Side-chain swaps in a minibinder against an HTH tetR-type domain-containing protein

The starting design is a 76-residue helical minibinder that lays its first and third helices against the target, an HTH tetR-type domain-containing protein. All structures and binding effects here are computed predictions, not laboratory measurements.

Target sequence: MDSFMELSGEKEFKDITVKDITTEAMINRATFYYHFEDIYDLLEKILSEVLLVNLDCEFYQNEELNEEAFISIFIAITNFQKSLSNRCLRGYEDTIARIIREQLEIIFYKMLLNQHPTKDEQSLKVTAVMLSWGIYGASVEWRRNGKKVSPEEFIKLAIPFSS

Starting binder: SSERERLLRELSGYLLASIMLDELEELRERGVSEAAYERLERLKREFEAAAARGDTEAARRVFPRFMREVREAKRQ

Computed backbone of the complex, before any changes:
């Protein structure tokens, strides 16, 4: 069976159809629609799974939110964006952004709860949301203007103002 | 639900394998040490072997190890 990525390299992601997926995965259309609403539903779930695996590499389990955690998470996000290559990312920018922010929110909330176990839940949630948008925004700025340095060097520019 | 989970794991596995290949090609272009490249090649083969036998959990455990080695190799 040829890889799903081989097919996406031949077409832009926005042009890939349910037929392309069912043919490559050797399933019928009824099986596809039993599990997924449409092509975007499938691709969103695939991208979420890959992001989670990337974050496990860059994320210290049970760690408090500190400088090292920020750096590791930022590196994981930039690696995830890079790993999807230009042929895979085109047409899915908004979906990918939402997936990133949603997963970052979960991770930051867990880390903040570890660090502040008695703090008000709503305060931790609001902080996690702000941090997720901040890290995502930093990745956009790095991609736009900061690629002259590594992602690690780039995010460290922001950290002195938090200490 | 079991079939849905298997399909997601198989398709995600192919995407992860493609990511590993891209990283190896980049490291070859960077000129990292032969030892680092060979360690990464072994990890990629370990991933592929686990995936081929249907052991998706074993395959998923290899990927973080591969990415840690990539990071270390890029620091050299």
């Amino acid at each position: 069976m040829d890889s799903f990525m081989e097919l996406s390299g031949e077409k832009e992601f926005k042009d890939i159809t349910v037929k392309d997926i069912t043919t490559e995965a050797m399933i019928n259309r009824a099986t596809f629609y039993y599990h997924f609403e449409d092509i975007y539903d499938l691709l969103e779930k695939i991208l979420s799974e890959v992001l989670l695996v990337n974050l496990d590499c860059e994320f210290y389990q049970n760690e408090e939110l500190n400088e090292e955690a920020f750096i590791s998470i930022f590196i994981a996000i930039t690696n995830f964006q890079k790993s999807l290559s230009n042929r895979c990312l085109r047409g899915y920018e908004d979906t990918i952004a939402r997936i990133i922010r949603e997963q970052l929110e979960i991770i930051f909330y867990k880390m903040l709860l570890n660090q502040h176990p008695t703090k008000d839940e709503q305060s931790l949630k609001v902080t996690a949301v702000m941090l997720s948008w901040g890290i995502y925004g930093a990745s956009v700025e790095w991609r736009r203007n900061g690629k002259k340095v590594s992602p690690e060097e780039f995010i460290k520019l922001a950290i002195p103002f938090s200490s | 639900s079991s079939e849905r989970e298997r399909l997601l794991r198989e398709l995600s596995g192919y995407l992860l394998a493609s990511i590993m290949l891209d990283e190896l090609e980049e490291l070859r272009e960077r000129g990292v040490s032969e030892a680092a490249y060979e360690r990464l090649e072994r990890l990629k083969r370990e991933f592929e072997a686990a995936a081929a036998r249907g052991d998706t959990e074993a395959a998923r455990r290899v990927f973080p190890r591969f990415m840690r080695e990539v990071r270390e190799a890029k620091r050299q």

On the binder's first helix, L8, L11, L15 and L16 cover a largely hydrophobic stretch that includes target F36, L42, I46, V50 and V53. On its third helix, F63, P64 and M67 gather around target C57. Salt bridges join binder E26, R60 and R71 to target K82, E49 and E58, respectively. Every swap is made in the binder, and each mutant is compared with the baseline, the best design so far.

How do R4M and I19T together affect recognition of the target?

Prediction: Recognition looks essentially the same, so the baseline stands. Binder M4 keeps the arginine's contacts with target H35 and F36 without placing a positive charge beside target K45. Binder T19 touches target S83, as isoleucine does. The swaps could each be neutral or could offset one another.

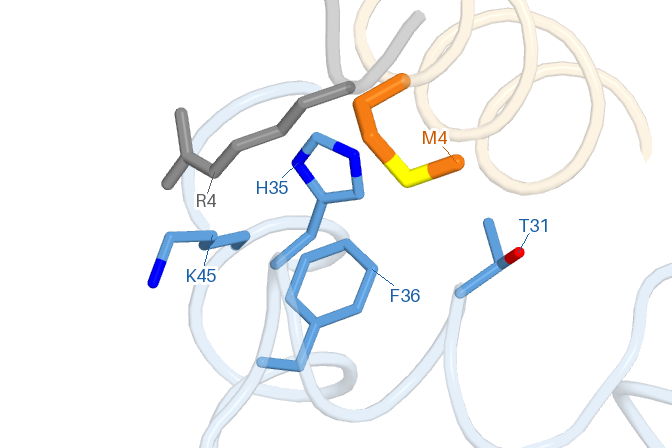
R4M beside target T31, H35, F36 and K45, with the old side chain gray, the new one orange and target residues blue. In every panel, a dashed line is a polar contact in that particular model; the description keeps to bonds found in a majority of the models.

If I introduce S12H, does binding go down?

Prediction: Yes, it drops. Binder S12 only grazes target I46, E49 and V50, and a histidine ring may be too bulky there. The mutant cannot be placed reliably on the target, so crowding remains a guess.

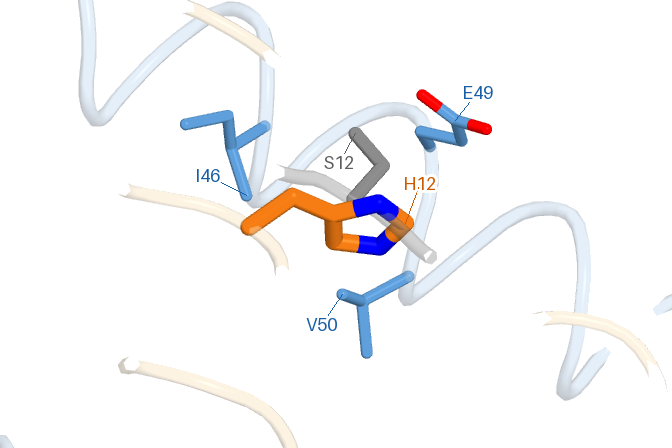
S12H with target I46, E49 and V50.

Does the E10R mutant bind more tightly than the baseline?

Prediction: Yes, more tightly, and E10R is carried forward. Binder E10 has no lasting partner on the target, whereas arginine reaches from the first helix to lie against target A25 and hydrogen-bond to its backbone. Arginine's length and hydrogen-bond donors probably suit this spot. Binder Y14 also picks up contact with target E24.

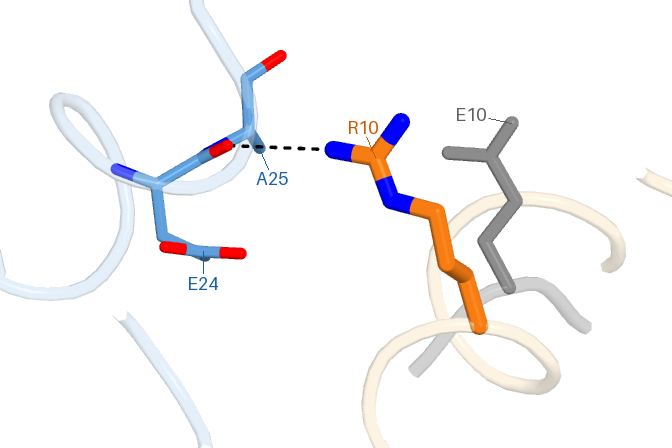
E10R with target E24 and A25.

What does R60F do to recognition?

Prediction: Recognition improves, and R60F joins the baseline. Binder R60 forms a salt bridge with target E49 and touches V53, while phenylalanine rests against both. A ring covering valine and the glutamate's carbon chain may be worth more than an ion pair competing with water. Nearby, binder F63 gains contact with target N54.

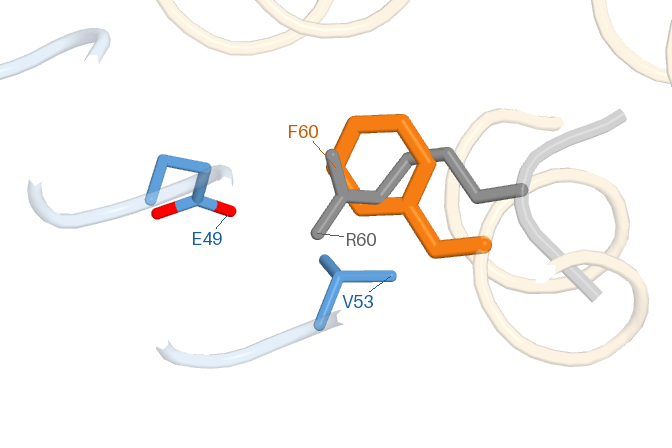
R60F with target E49 and V53.

Does binding fall if I introduce E3Q?

Prediction: Yes, it falls. Near the start of the first helix, binder E3 leans on target H35, which glutamine scarcely reaches. The negative charge may help hold the side chain against the histidine.

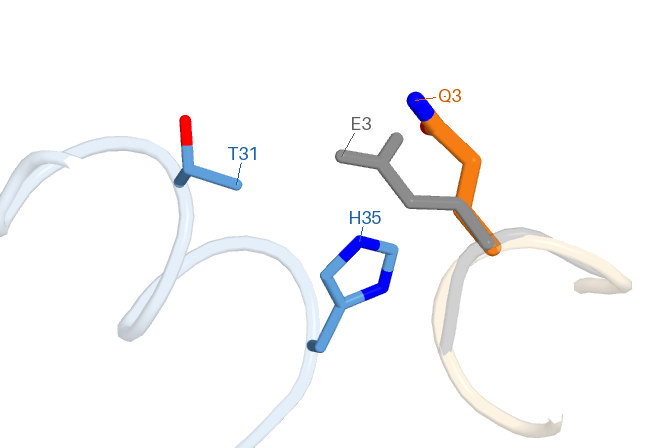
E3Q with target T31 and H35.

Does a mutant with L11G and F60R bind more tightly than the baseline?

Prediction: No, far less tightly. Binder L11 nestles against target L42 and I46, whereas glycine offers almost no contact and tends to destabilize helices. Binder R60 returns to its salt bridge with target E49, undoing an earlier gain. Both swaps plausibly contribute.

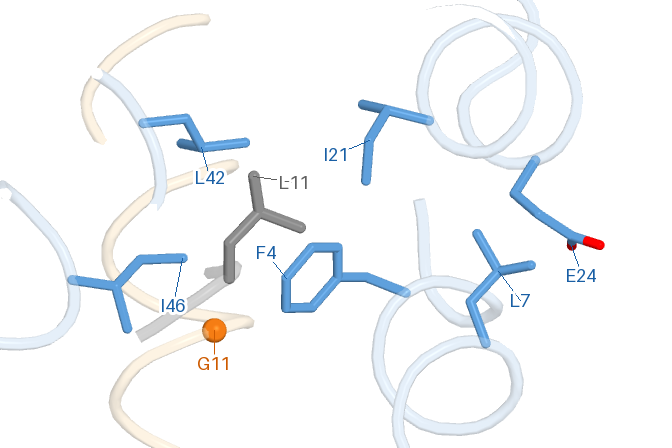
L11G with target F4, L7, I21, E24, L42 and I46.

How does L8R affect recognition?

Prediction: Recognition suffers greatly. Binder L8 lies against target K45 and I46. Arginine keeps the K45 contact and bridges to target E49 but leaves I46, while binder R9 loses its own bridge to E49. The swap seems to give up hydrophobic contact merely to take over a neighbor's partner.

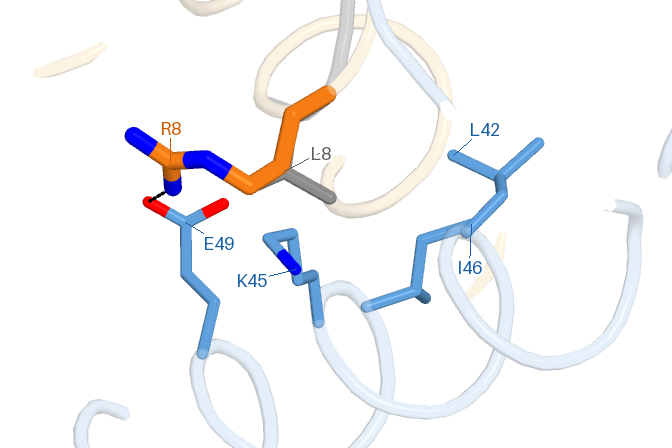
L8R with target L42, K45, I46 and E49.

If I make I19V, does binding weaken?

Prediction: Yes, it weakens. Both side chains touch target S83. Elsewhere, binder F63 loses target N54 and binder E23 gains a salt bridge with target K82. These contacts offer no clear explanation, especially since the similarly small threonine is tolerated alongside R4M.

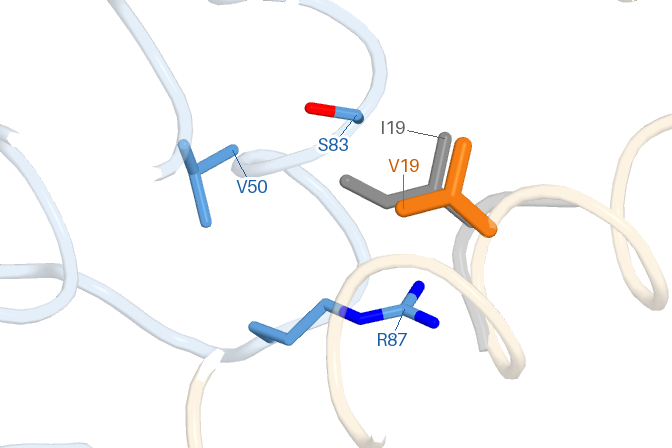
I19V with target V50, S83 and R87.

Do L11G and S18L together give tighter binding than the baseline?

Prediction: No, binding is far weaker. Glycine again gives up the snug fit against target L42 and I46, and binder L18 loses the hydrogen bonds that serine makes with target R87. The binder also shifts on the target, and neither swap can be blamed alone.

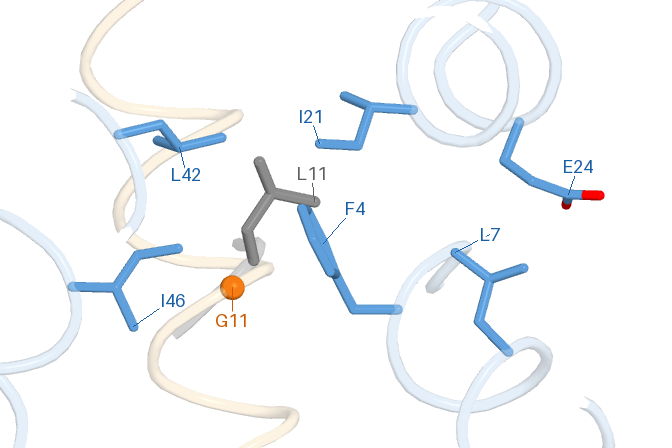
L11G among target F4, L7, I21, E24, L42 and I46.

What is the effect of L8I with Y14R on recognition?

Prediction: Recognition improves, and both swaps enter the baseline. Binder I8 remains hydrophobic and stays against target K45, exchanging target I46 for F36. Binder R14 keeps tyrosine's contacts with target F4 and E24, but the hydrogen bond to E24 becomes a salt bridge. The charge pairing, the repacking or both could account for the gain.

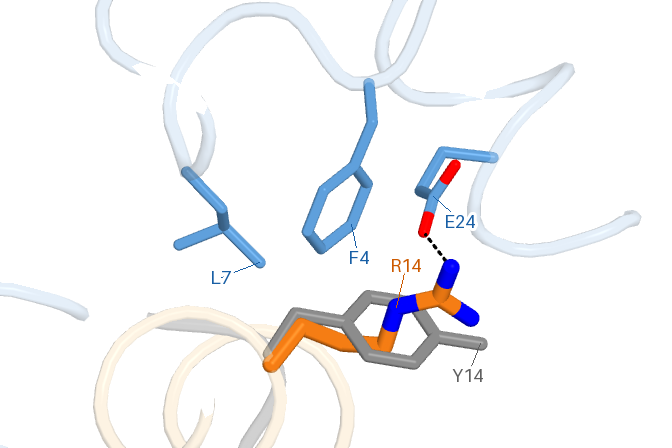
Y14R with target F4, L7 and E24.

If I combine S18L and E26D, does binding go down?

Prediction: Yes, it drops. Binder L18 lacks serine's hydrogen bond to target R87 and only brushes target I21. Binder D26 pairs with R87, whereas E26 pairs with target K82. The whole binder sits differently, which makes the swaps hard to judge separately.

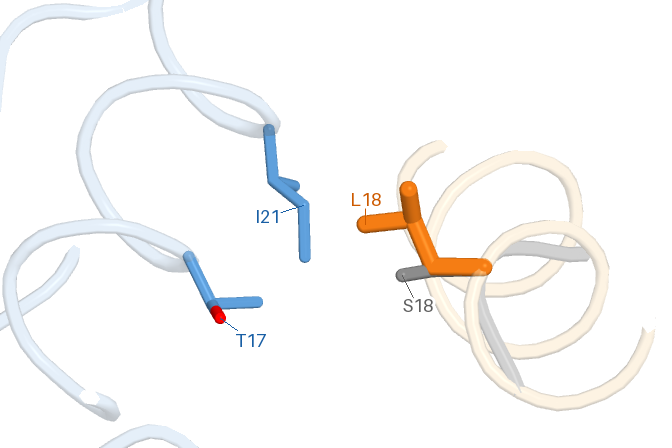
S18L with target T17 and I21, the old binder overlaid on the new pose.

Does F60R alone bind more tightly than the baseline?

Prediction: No, far less tightly. Arginine restores the salt bridge to target E49 but loses the ring's contact with target V53. Along the third helix, binder F63, P64 and M67 lose target N54, D56 and N79, respectively, suggesting that phenylalanine helps seat this helix.

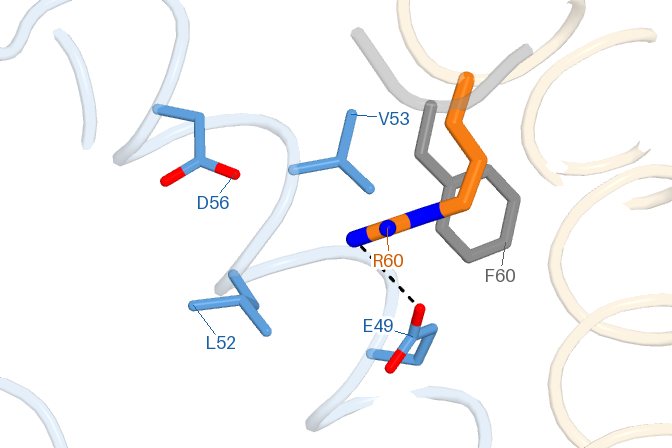
F60R with target E49, L52, V53 and D56.

How does recognition respond to P64Q?

Prediction: It suffers greatly. Binder P64 rests on target D56. Glutamine keeps that contact, touches target V53 and hydrogen-bonds to its backbone, yet binder M67 and R71 lose target N79 and E152. Compact, rigid proline may position the helix in a way that matters more than the added bond.

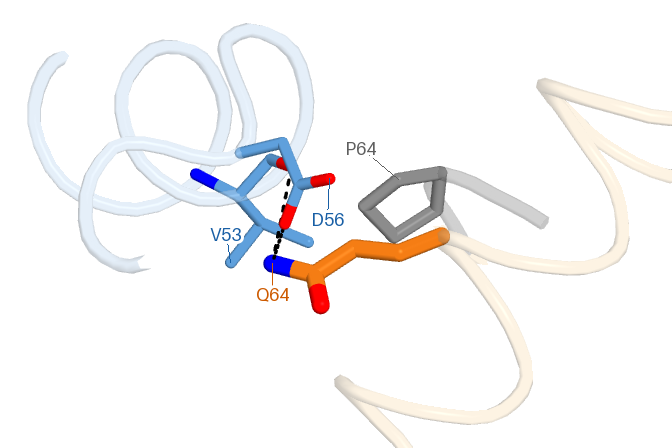
P64Q with target V53 and D56.

Does introducing E23Q lower binding?

Prediction: Yes, it does. Binder E23, on the first helix, only skims target K82, and glutamine has no stable contact. Attraction to the lysine may help even without a salt bridge. Binder R71 also loses its bridge to target E152, so the cause need not be local.

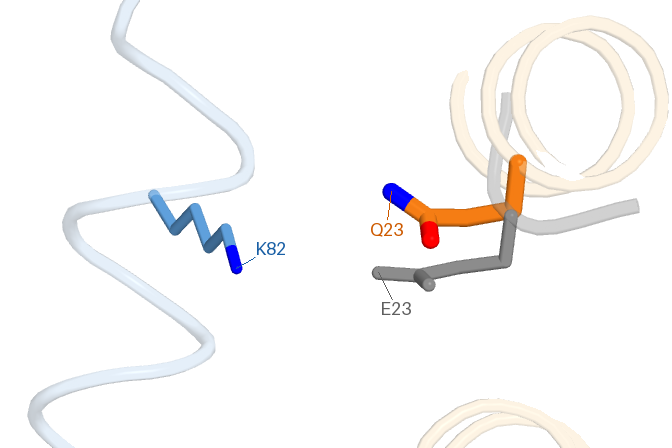
E23Q with target K82.

Does the D22A mutant hold the target more tightly than the baseline does?

Prediction: No, less tightly. Binder D22, a helical turn beyond S18, forms a salt bridge with target R87. Small, uncharged alanine finds no partner, which probably explains the loss.

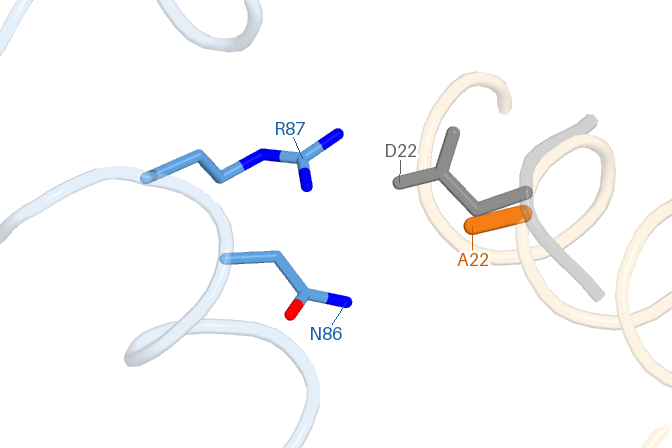
D22A with target N86 and R87.

What does E26D on its own do to recognition?

Prediction: Recognition is about the same, and the baseline keeps E26. The shorter aspartate hardly reaches target K82, so glutamate's salt bridge appears dispensable, at least while the negative charge remains. This points to S18L, alone or in combination, as the source of the loss when the two are paired.

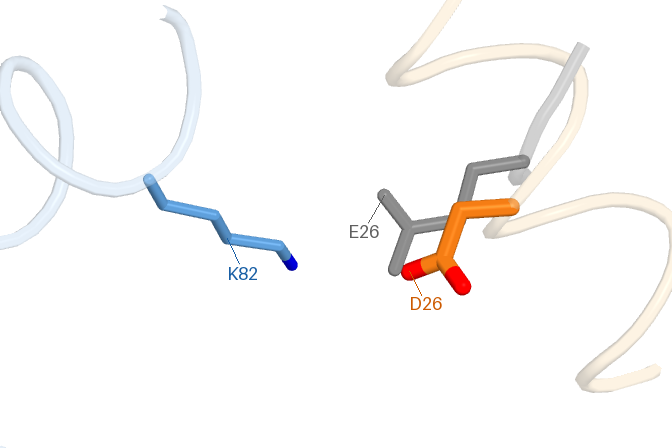
E26D with target K82.

If I introduce F63W, does binding decline?

Prediction: Yes, it declines. Either ring lies against target V53 and N54, but with tryptophan, binder P64 and R68 lose target D56, and binder R75 loses target E152. The larger ring may nudge the rest of the third helix away from its partners.

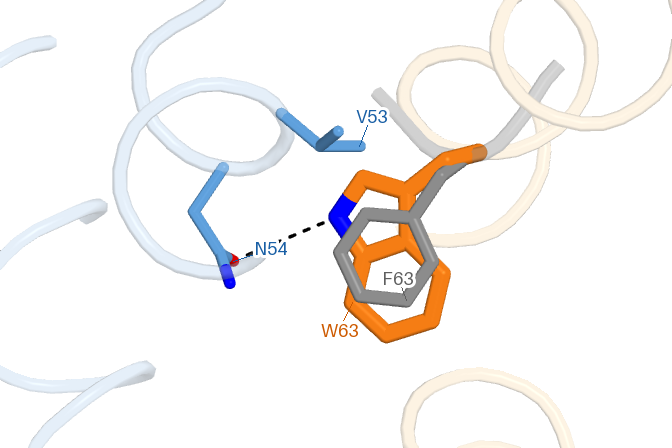
F63W with target V53 and N54.

The best design overall carries L8I, E10R, Y14R and R60F. It is predicted to bind far better than the starting design, and its interface is modelled with confidence.

Final binder: SSERERLIRRLSGRLLASIMLDELEELRERGVSEAAYERLERLKREFEAAAARGDTEAAFRVFPRFMREVREAKRQ

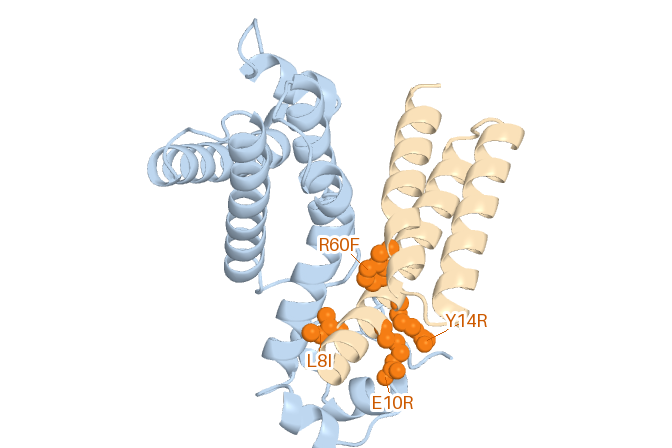
The final complex, with the target pale blue, the binder pale orange and side chains that differ from the start shown as orange spheres.

The predictions favor a first helix with a hydrophobic face, where binder I8, L11, L15 and L16 cover target F36, L42, I46, V50 and V53. Around it they favor matched polar groups: binder R10 at the backbone of target A25, binder R14 at target E24, and binder S18 and D22 at target R87. The support for I8 and R14 is joint, L11 and S18 are changed only in paired swaps, and L15 and L16 are untested. Binder E3, S12, I19 and E23 each fare better than the single replacement tried, while position 26 accepts either acid.

On the third helix, the predictions favor phenylalanine at binder positions 60 and 63, against target V53, and proline at 64, against target D56. They disfavor arginine at binder positions 8 and 60, extra bulk at 12, 63 and 64, removal of the acids at 3, 22 and 23, and the mutants containing G11 or L18. In these models, a new salt bridge or hydrogen bond is a poor trade when it displaces hydrophobic contact or unseats the neighboring residues.